Designing a Helical Minibinder for Glycine Cleavage System H Protein 1

A phenylalanine on a strand, flanked by valines and with acidic residues nearby, marked the binding site on glycine cleavage system H protein 1 of Pseudomonas aeruginosa. An 84-residue minibinder faced this site with two helices. All structures and binding outcomes described here came from computation, and none was measured.

Target sequence: MSKLRFTTDHEWLRQDDDGLLTVGITAYAQDALGDVVFVQLPELGEHAAGSEVAVLESVKAASNILMPLDGEVVAINDALPDAPELVNQDPLGEAWFFRFRPADAGAWEKLLDQAAYDRLLNANADA

Starting binder, the first running best: SELEEELIDKIEQLIHLIMILLRIARKILYYWRKIQSRRESGGGPSEEDEYRYVRYWRQFFRARGKFLEIYEEYRKIREEIRRR

Structure prediction before any mutation:
Amino acid sequence: MSKLRFTTDHEWLRQDDDGLLTVGITAYAQDALGDVVFVQLPELGEHAAGSEVAVLESVKAASNILMPLDGEVVAINDALPDAPELVNQDPLGEAWFFRFRPADAGAWEKLLDQAAYDRLLNANADA
Amino acid sequence: SELEEELIDKIEQLIHLIMILLRIARKILYYWRKIQSRRESGGGPSEEDEYRYVRYWRQFFRARGKFLEIYEEYRKIREEIRRR
């Protein structure tokens, strides 16, 4: 099973066998949001890193999912708009958001590994 | 009091849910207008536009269901405050 990498925006990425990256939000992020009631997924095609590609709405807040790396969105999880509660129930599994082909295959190495992400979470908790 | 703070929290959630319902309603209206415009110019509606229209209606009704759930919680708290 491929290991996860992370962004500072609490997104996880999983490297798939065909060079695609699958994206979702972490357990920390879904817990902070509360009950998710609406999900808008990205359009297929090219997106620049840092662009707003998806929207989550909960009973408490709105959040944007940012494109983690330059690349081409090739698939979306079409189940999420019809079952947004999956984001709360299984954020690391069934509630994947989209898959994309990164423009630079080496960009994966720039993402946070699990240890670095855990340190990020610990630093935030100490604040 | 704790009950009064909880009541305010539910009111805030209900207001936020109205904003979500309005956002979805705008999506519904956008696709409805797109379908009507195509019909008026003699073209057939695209299957994609009709699919998105129906899908946004389903999302609307699910969000409305959550609104009704929170509204019932609000009513219960309000009645508890009134009984005191």
């Amino acid at each position: 099973m491929s290991k996860l990498r992370f962004t500072t925006d609490h997104e996880w990425l999983r490297q798939d066998d065909d060079g695609l990256l699958t994206v979702g939000i972490t357990a920390y992020a879904q817990d902070a949001l509360g009950d998710v009631v609406f999900v808008q997924l990205p359009e297929l095609g090219e997106h620049a890193a840092g662009s707003e590609v998806a929207v989550l709405e909960s009973v408490k807040a709105a959040s944007n999912i940012l494109m983690p790396l330059d690349g081409e969105v090739v698939a979306i999880n079409d189940a999420l708009p019809d079952a947004p509660e999956l984001v709360n129930q299984d954020p690391l599994g069934e509630a994947w958001f989209f898959r994309f082909r990164p423009a630079d295959a080496g960009a994966w190495e720039k993402l946070l590994d699990q240890a670095a992400y855990d340190r990020l979470l610990n630093a935030n908790a100490d604040a | 009091s704790e009950l009064e703070e909880e009541l305010i929290d539910k009111i805030e959630q209900l207001i936020h849910l109205i904003m979500i319902l309005l956002r979805i309603a705008r999506k519904i209206l956008y696709y409805w207008r797109k379908i009507q415009s195509r019909r008026e110019s003699g073209g057939g509606p695209s299957e994609e536009d009709e699919y998105r229209y129906v899908r946004y209606w389903r999302q609307f009704f699910r969000a409305r269901g959550k609104f009704l759930e929170i509204y019932e919680e609000y009513r219960k708290i309000r009645e508890e405050i009134r009984r005191r």

Changes always refer to the binder, and each round was built on and compared with the running best.

1. E48H+R55Q+R62H altered the second helix. E48 had no lasting contact, R55 formed salt bridges with target D78 and D82, and R62 hydrogen-bonded to the target's D82 backbone. These changes yielded a binder predicted to match the running best, and were not kept. H48 grazed target E43, Q55 rested on P81, and H62 lay against V37 and P84, so packing may have offset the lost polar bonds.

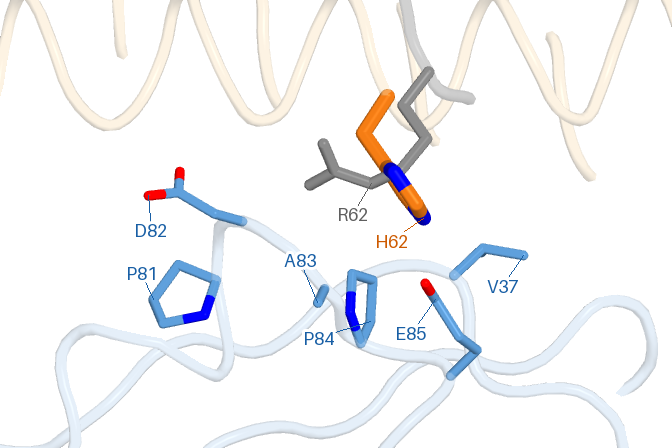
R62H beside target V37, D82 and P84, with the old side chain gray, the new one orange and target residues blue. Only one of the repeated predictions is pictured each time, with dashes for its possible hydrogen bonds; the text goes by what most predictions agree on, which may be fewer bonds.

2. Y51E+K66M replaced a hydrogen bond donor to target D78 and a lysine that paired with target D35 while lying across V37 and V59. Predicted affinity fell sharply, and no reliable complex emerged. Adding a negative charge and removing a positive one probably suited this acidic surface poorly.

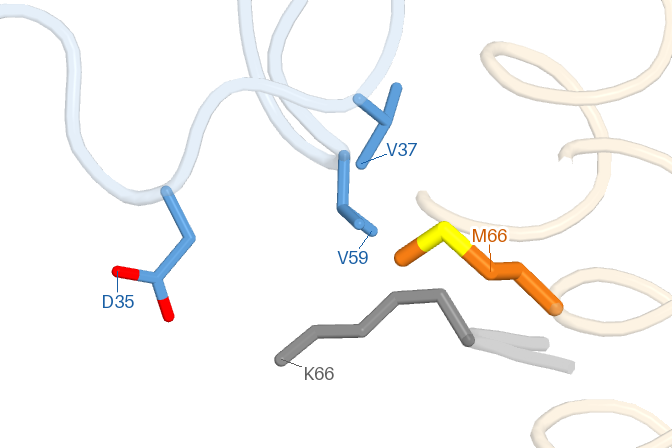
K66M with target D35, V37 and V59.

3. L17A+I20Q changed two first-helix residues that both covered target V37, with L17 also reaching V59 and I20 reaching E57. This form was predicted to grip far less tightly and could not be placed with confidence. A tiny side chain and a polar one presumably made poor cover for the target's valines.

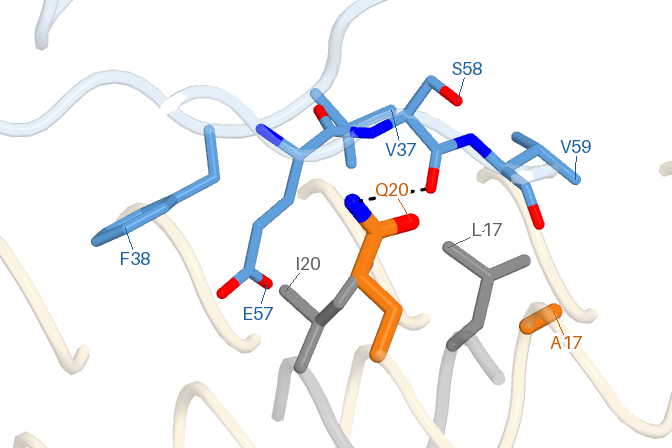
I20Q and L17A with target V37, E57 and V59.

4. R55Q+R62H+A63V again replaced the arginines facing target D78 and D82, along with an alanine that made no regular contact. Predicted affinity rose, and the variant became the running best. Q55 met target P81, H62 met V37 and P84, and V63 brushed V37 and F38. I20 shifted from target V37 to F38, while L17 left V37 and K27 lost its bond to Q40. Comparison with round 1 suggested a benefit from V63, although that round had also included E48H.

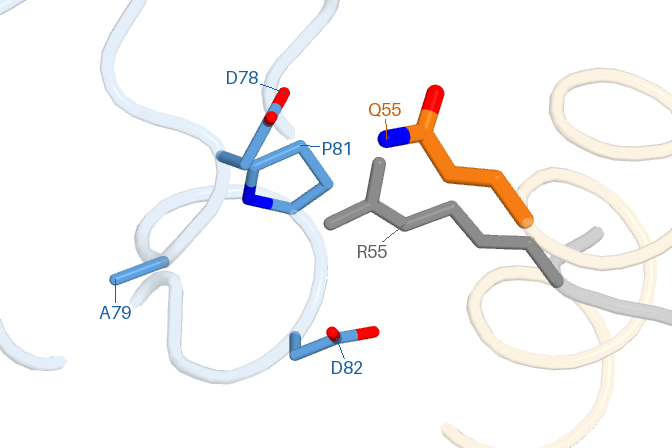
R55Q with target D78, P81 and D82.

5. Q13N+Q59M altered one glutamine lying on target V59 and another on target F38 and P81. The pair yielded a looser binder in the prediction and was discarded. Both new residues kept the same partners, so the contacts did not explain the decline.

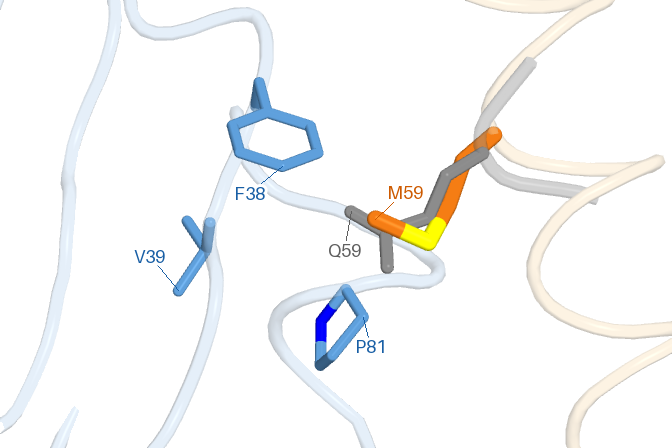
Q59M with target F38, V39 and P81.

6. Q13E+I24T+R58V replaced residues that packed against target V59, packed against F38 and formed a salt bridge with D82, respectively. The changes greatly lowered computed affinity. E13 and T24 only skimmed their partners, and V58 touched D82 without a charge to pair with it. Thinner packing and lost charge attraction probably outweighed new contacts from Y56 to target F38 and from Q59 to the target's V39 backbone.

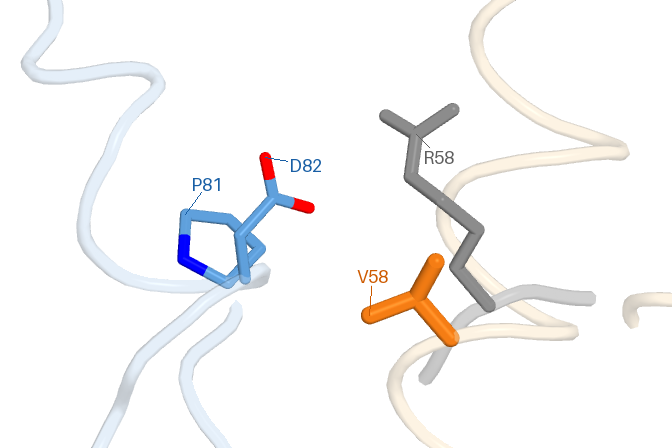
R58V with target P81 and D82.

7. H16Q+R75L changed a histidine that hydrogen-bonded to target E57 and the S58 backbone, and an arginine with no stable target contact. This form was expected to grip about as tightly, and the running best stood. Q16 retained the E57 bond and packing on target V59, which may have sufficed, while L75 stayed clear of the target.

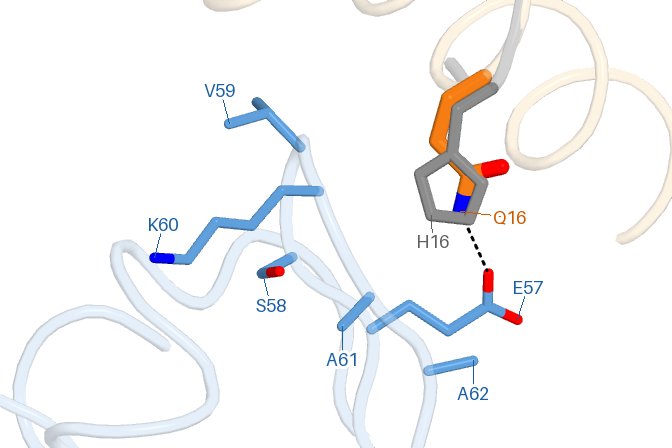
H16Q with target E57, S58, V59 and K60.

8. K27Q+Q59L replaced a lysine in faint contact with target Q40 and the glutamine on target F38 and P81. Affinity appeared much lower in the model, which found no dependable binding arrangement. As in round 5, a nonpolar residue at binder position 59 accompanied a decline, hinting that its amide mattered, though the lost lysine could also have contributed.

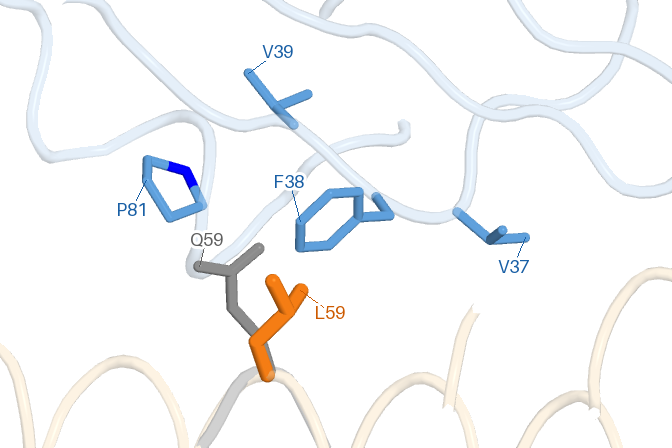
Q59L near target F38, V39 and P81, with the variant superimposed on the earlier design's pose.

9. Y56R+R58K+Q59R altered a tyrosine grazing target Q40, the arginine paired with target D82, and the same glutamine. Together they yielded a far looser predicted binder, with no trustworthy placement. Extra positive charge was apparently not enough on this acidic target, perhaps because arginine fitted badly beside its F38 and P81.

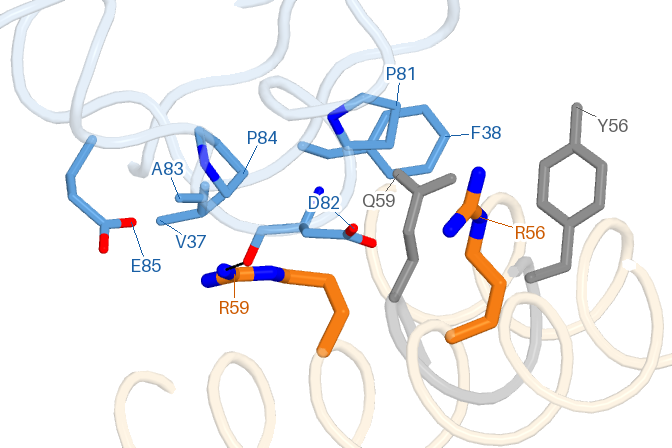
Q59R and Y56R with target F38, P81 and D82.

10. I20V+I77V shortened two isoleucines, the first lying against target F38 and E57 and the second lacking a steady contact. This raised predicted affinity, and both changes were carried forward. V20 kept its partners and V77 stayed off the target. H16 gained a bond to the target's A61 backbone, and R23 and Y56 settled onto F38, although K66 left V59. The smaller residue at position 20 may have let the helices seat better, but its effect was not isolated.

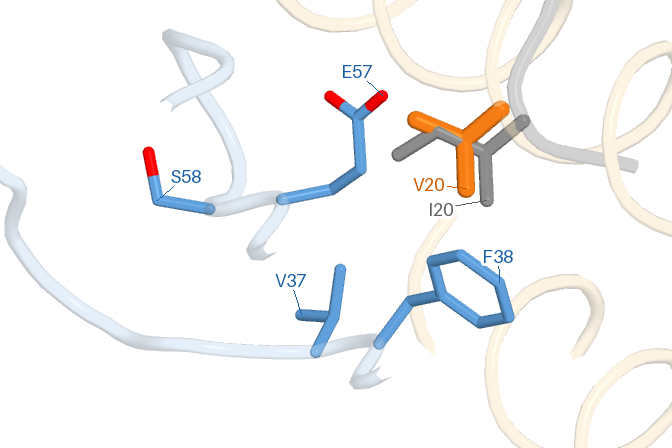
I20V with target V37, F38 and E57.

11. Q55L+Q59Y replaced two glutamines that rested on target P81, the latter also on F38. This form was computed to grip much less tightly, and its position on the target was uncertain. Losing both amides may have removed useful hydrogen-bonding capacity, and tyrosine may have crowded the site.

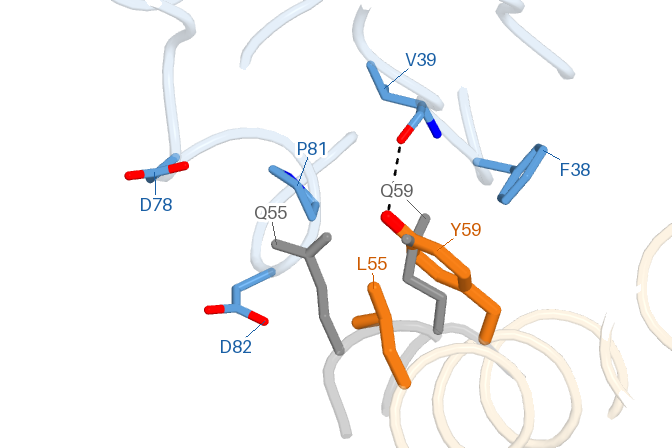
Q59Y and Q55L with target F38, D78 and P81.

12. Y31K+Y56F changed a tyrosine with no persistent contact and another lying on target F38. The prediction put affinity higher, making this the running best. K31 did not engage the target, and F56 only brushed its Q40. K27 now lay on F38 and bonded to Q40, and L17 met V59, while V20 and R23 left F38. The gain may have come from this rearrangement or from added positive charge near an acidic protein.

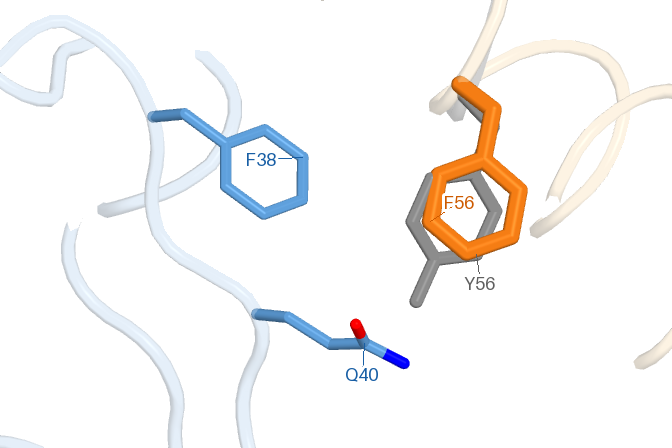
Y56F with target F38 and Q40.

13. F56H+V63F altered the ring grazing target Q40 and the valine packed against target V37. The result was a far looser binder by prediction, without a credible complex. Phenylalanine may have been too large for the space valine filled, though the more polar H56 could share responsibility.

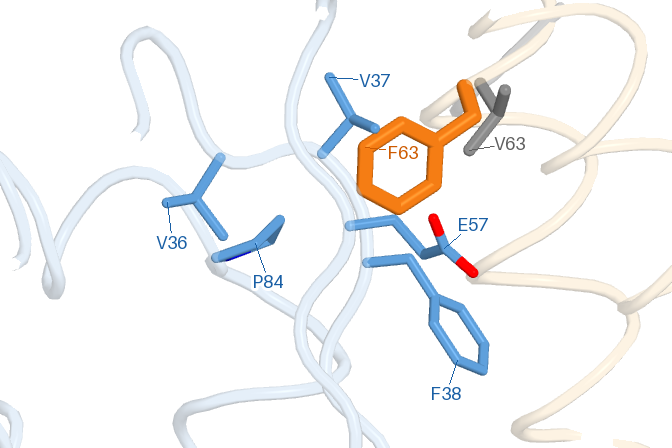
V63F near target V37 and F38, with the variant superimposed on the earlier design's pose.

14. Q13K+H16P+Y51L replaced the glutamine on target V59, the histidine bonded to the target's S58 and A61 backbone, and a tyrosine lightly touching its D78 and D82. Predicted affinity dropped steeply. K13 and L51 made no lasting contact, P16 merely packed against V59, and K66 lost its salt bridge with target D35. Unlike the glutamine tolerated in round 7, proline cannot donate hydrogen bonds, and it probably distorted the helix too.

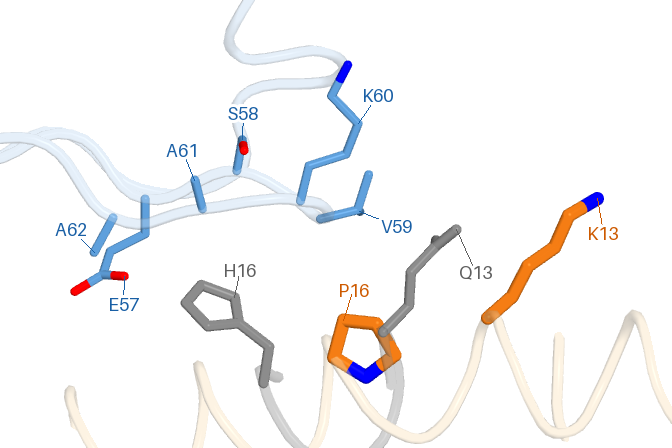
H16P and Q13K with target S58, V59, K60 and A61.

15. V20A+Y51M+F56A changed the valine on target E57 and two rings in light contact, Y51 with target D78 and D82 and F56 with Q40. This form was modelled as gripping far less tightly. A20 scarcely reached E57, and M51 and A56 lost touch with the target. Although valine had served well at position 20, these three changes together probably removed too much packing surface.

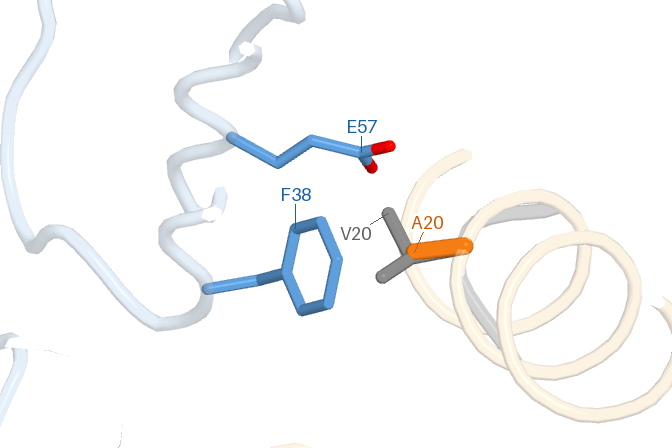
V20A with target F38 and E57.

16. I24F+K27P altered two residues lying on target F38, of which K27 also hydrogen-bonded to Q40. Affinity appeared far lower in the prediction, and no convincing complex formed. Proline removed the bonding group and likely bent the first helix, while the added ring may have crowded F38.

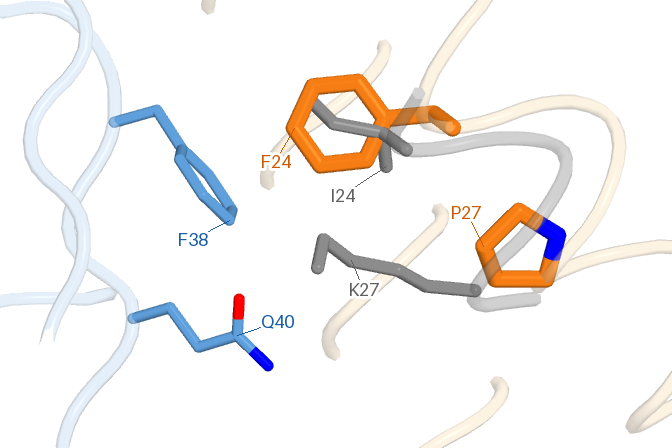
K27P and I24F with target F38 and Q40.

17. L17Y+F56H replaced the leucine on target V59 and the phenylalanine at the edge of target Q40. They yielded a much looser predicted binder with no reliable placement. Tyrosine may have overfilled the leucine's space, but H56 had also featured in the decline of round 13, leaving the cause unresolved.

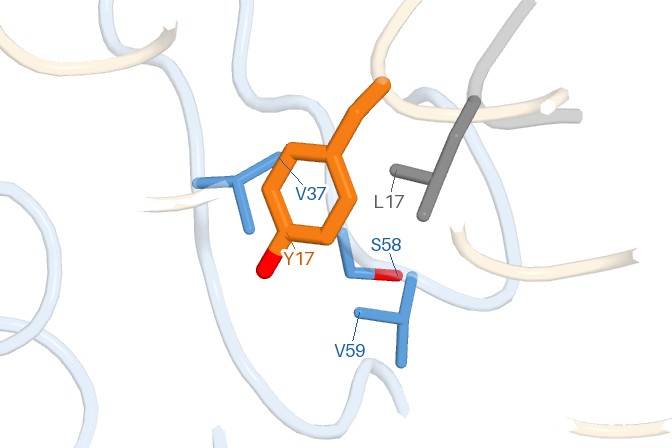
L17Y with target V37, S58 and V59.

18. Q13E+L17F+I24V changed two residues on target V59 and one on target F38. Computed affinity fell heavily, and the binder's position was again doubtful. A bulky ring, an added negative charge and a shorter contact with F38 were all plausible causes, each echoing round 6 or 17.

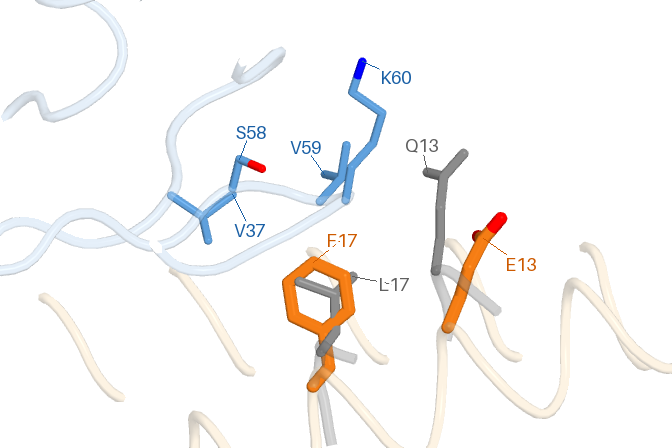
L17F and Q13E with target V37, V59 and K60.

19. L7Y+E48H+R52K altered two residues without steady contacts and an arginine that grazed target I76. This form was predicted to grip more tightly and became the running best. Y7 and K52 stayed off the target, while H48 hydrogen-bonded to its E43 and Q55 gained a bond to its D78. Replacing an acid near E43 with a donor plausibly helped, although E48H had brought no net gain in round 1, with different accompanying changes.

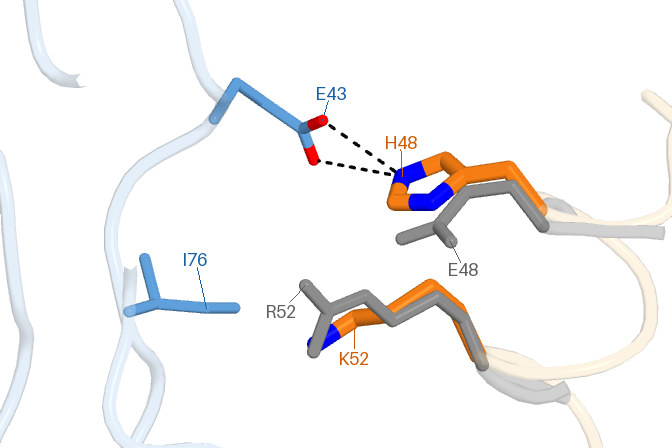
R52K and E48H with target E43 and I76.

The best design overall was that of round 19, carrying L7Y+I20V+Y31K+E48H+R52K+R55Q+Y56F+R62H+A63V+I77V. It was predicted to bind far better than the starting design, with a confidently modelled interface.

Final binder: SELEEEYIDKIEQLIHLIMVLLRIARKILYKWRKIQSRRESGGGPSEHDEYKYVQFWRQFFHVRGKFLEIYEEYRKVREEIRRR

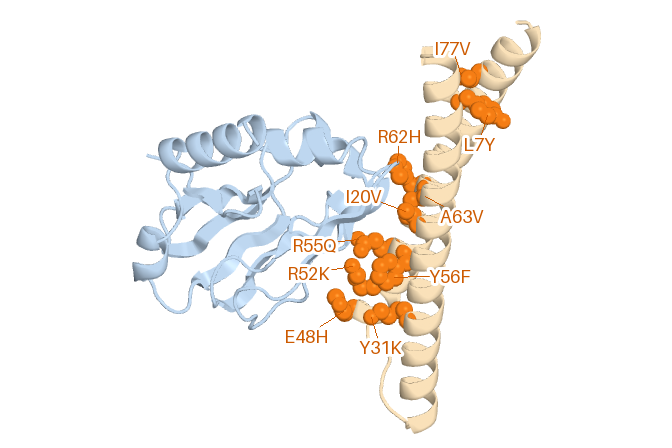
The whole final complex, with the target pale blue, the binder pale orange and side chains differing from the start as orange spheres.

The predictions favored close, moderately sized packing over target V37, F38 and V59, supplied by binder L17, I24 and V63, with V20 against E57 and F56 beside F38 and Q40. Binder Q13 covered target V59, and Q59 combined packing on F38 and P81 with a bond to the V39 backbone. Every variant replacing either glutamine fared worse, though always alongside other changes.

Around this center, the predictions favored hydrogen bond donors and well-placed positive charges. Binder R23, R58 and K66 paired with target E57, D82 and D35, respectively. H16 bonded to the target's S58 and A61 backbone, K27 to its Q40, H48 to its E43, and Y51 and Q55 to its D78, while H62 rested on its P84. They disfavored designs with prolines in the first helix, acids at binder positions 13 or 51, aromatic rings at 17, 24 or 63, or alanines in place of packing residues.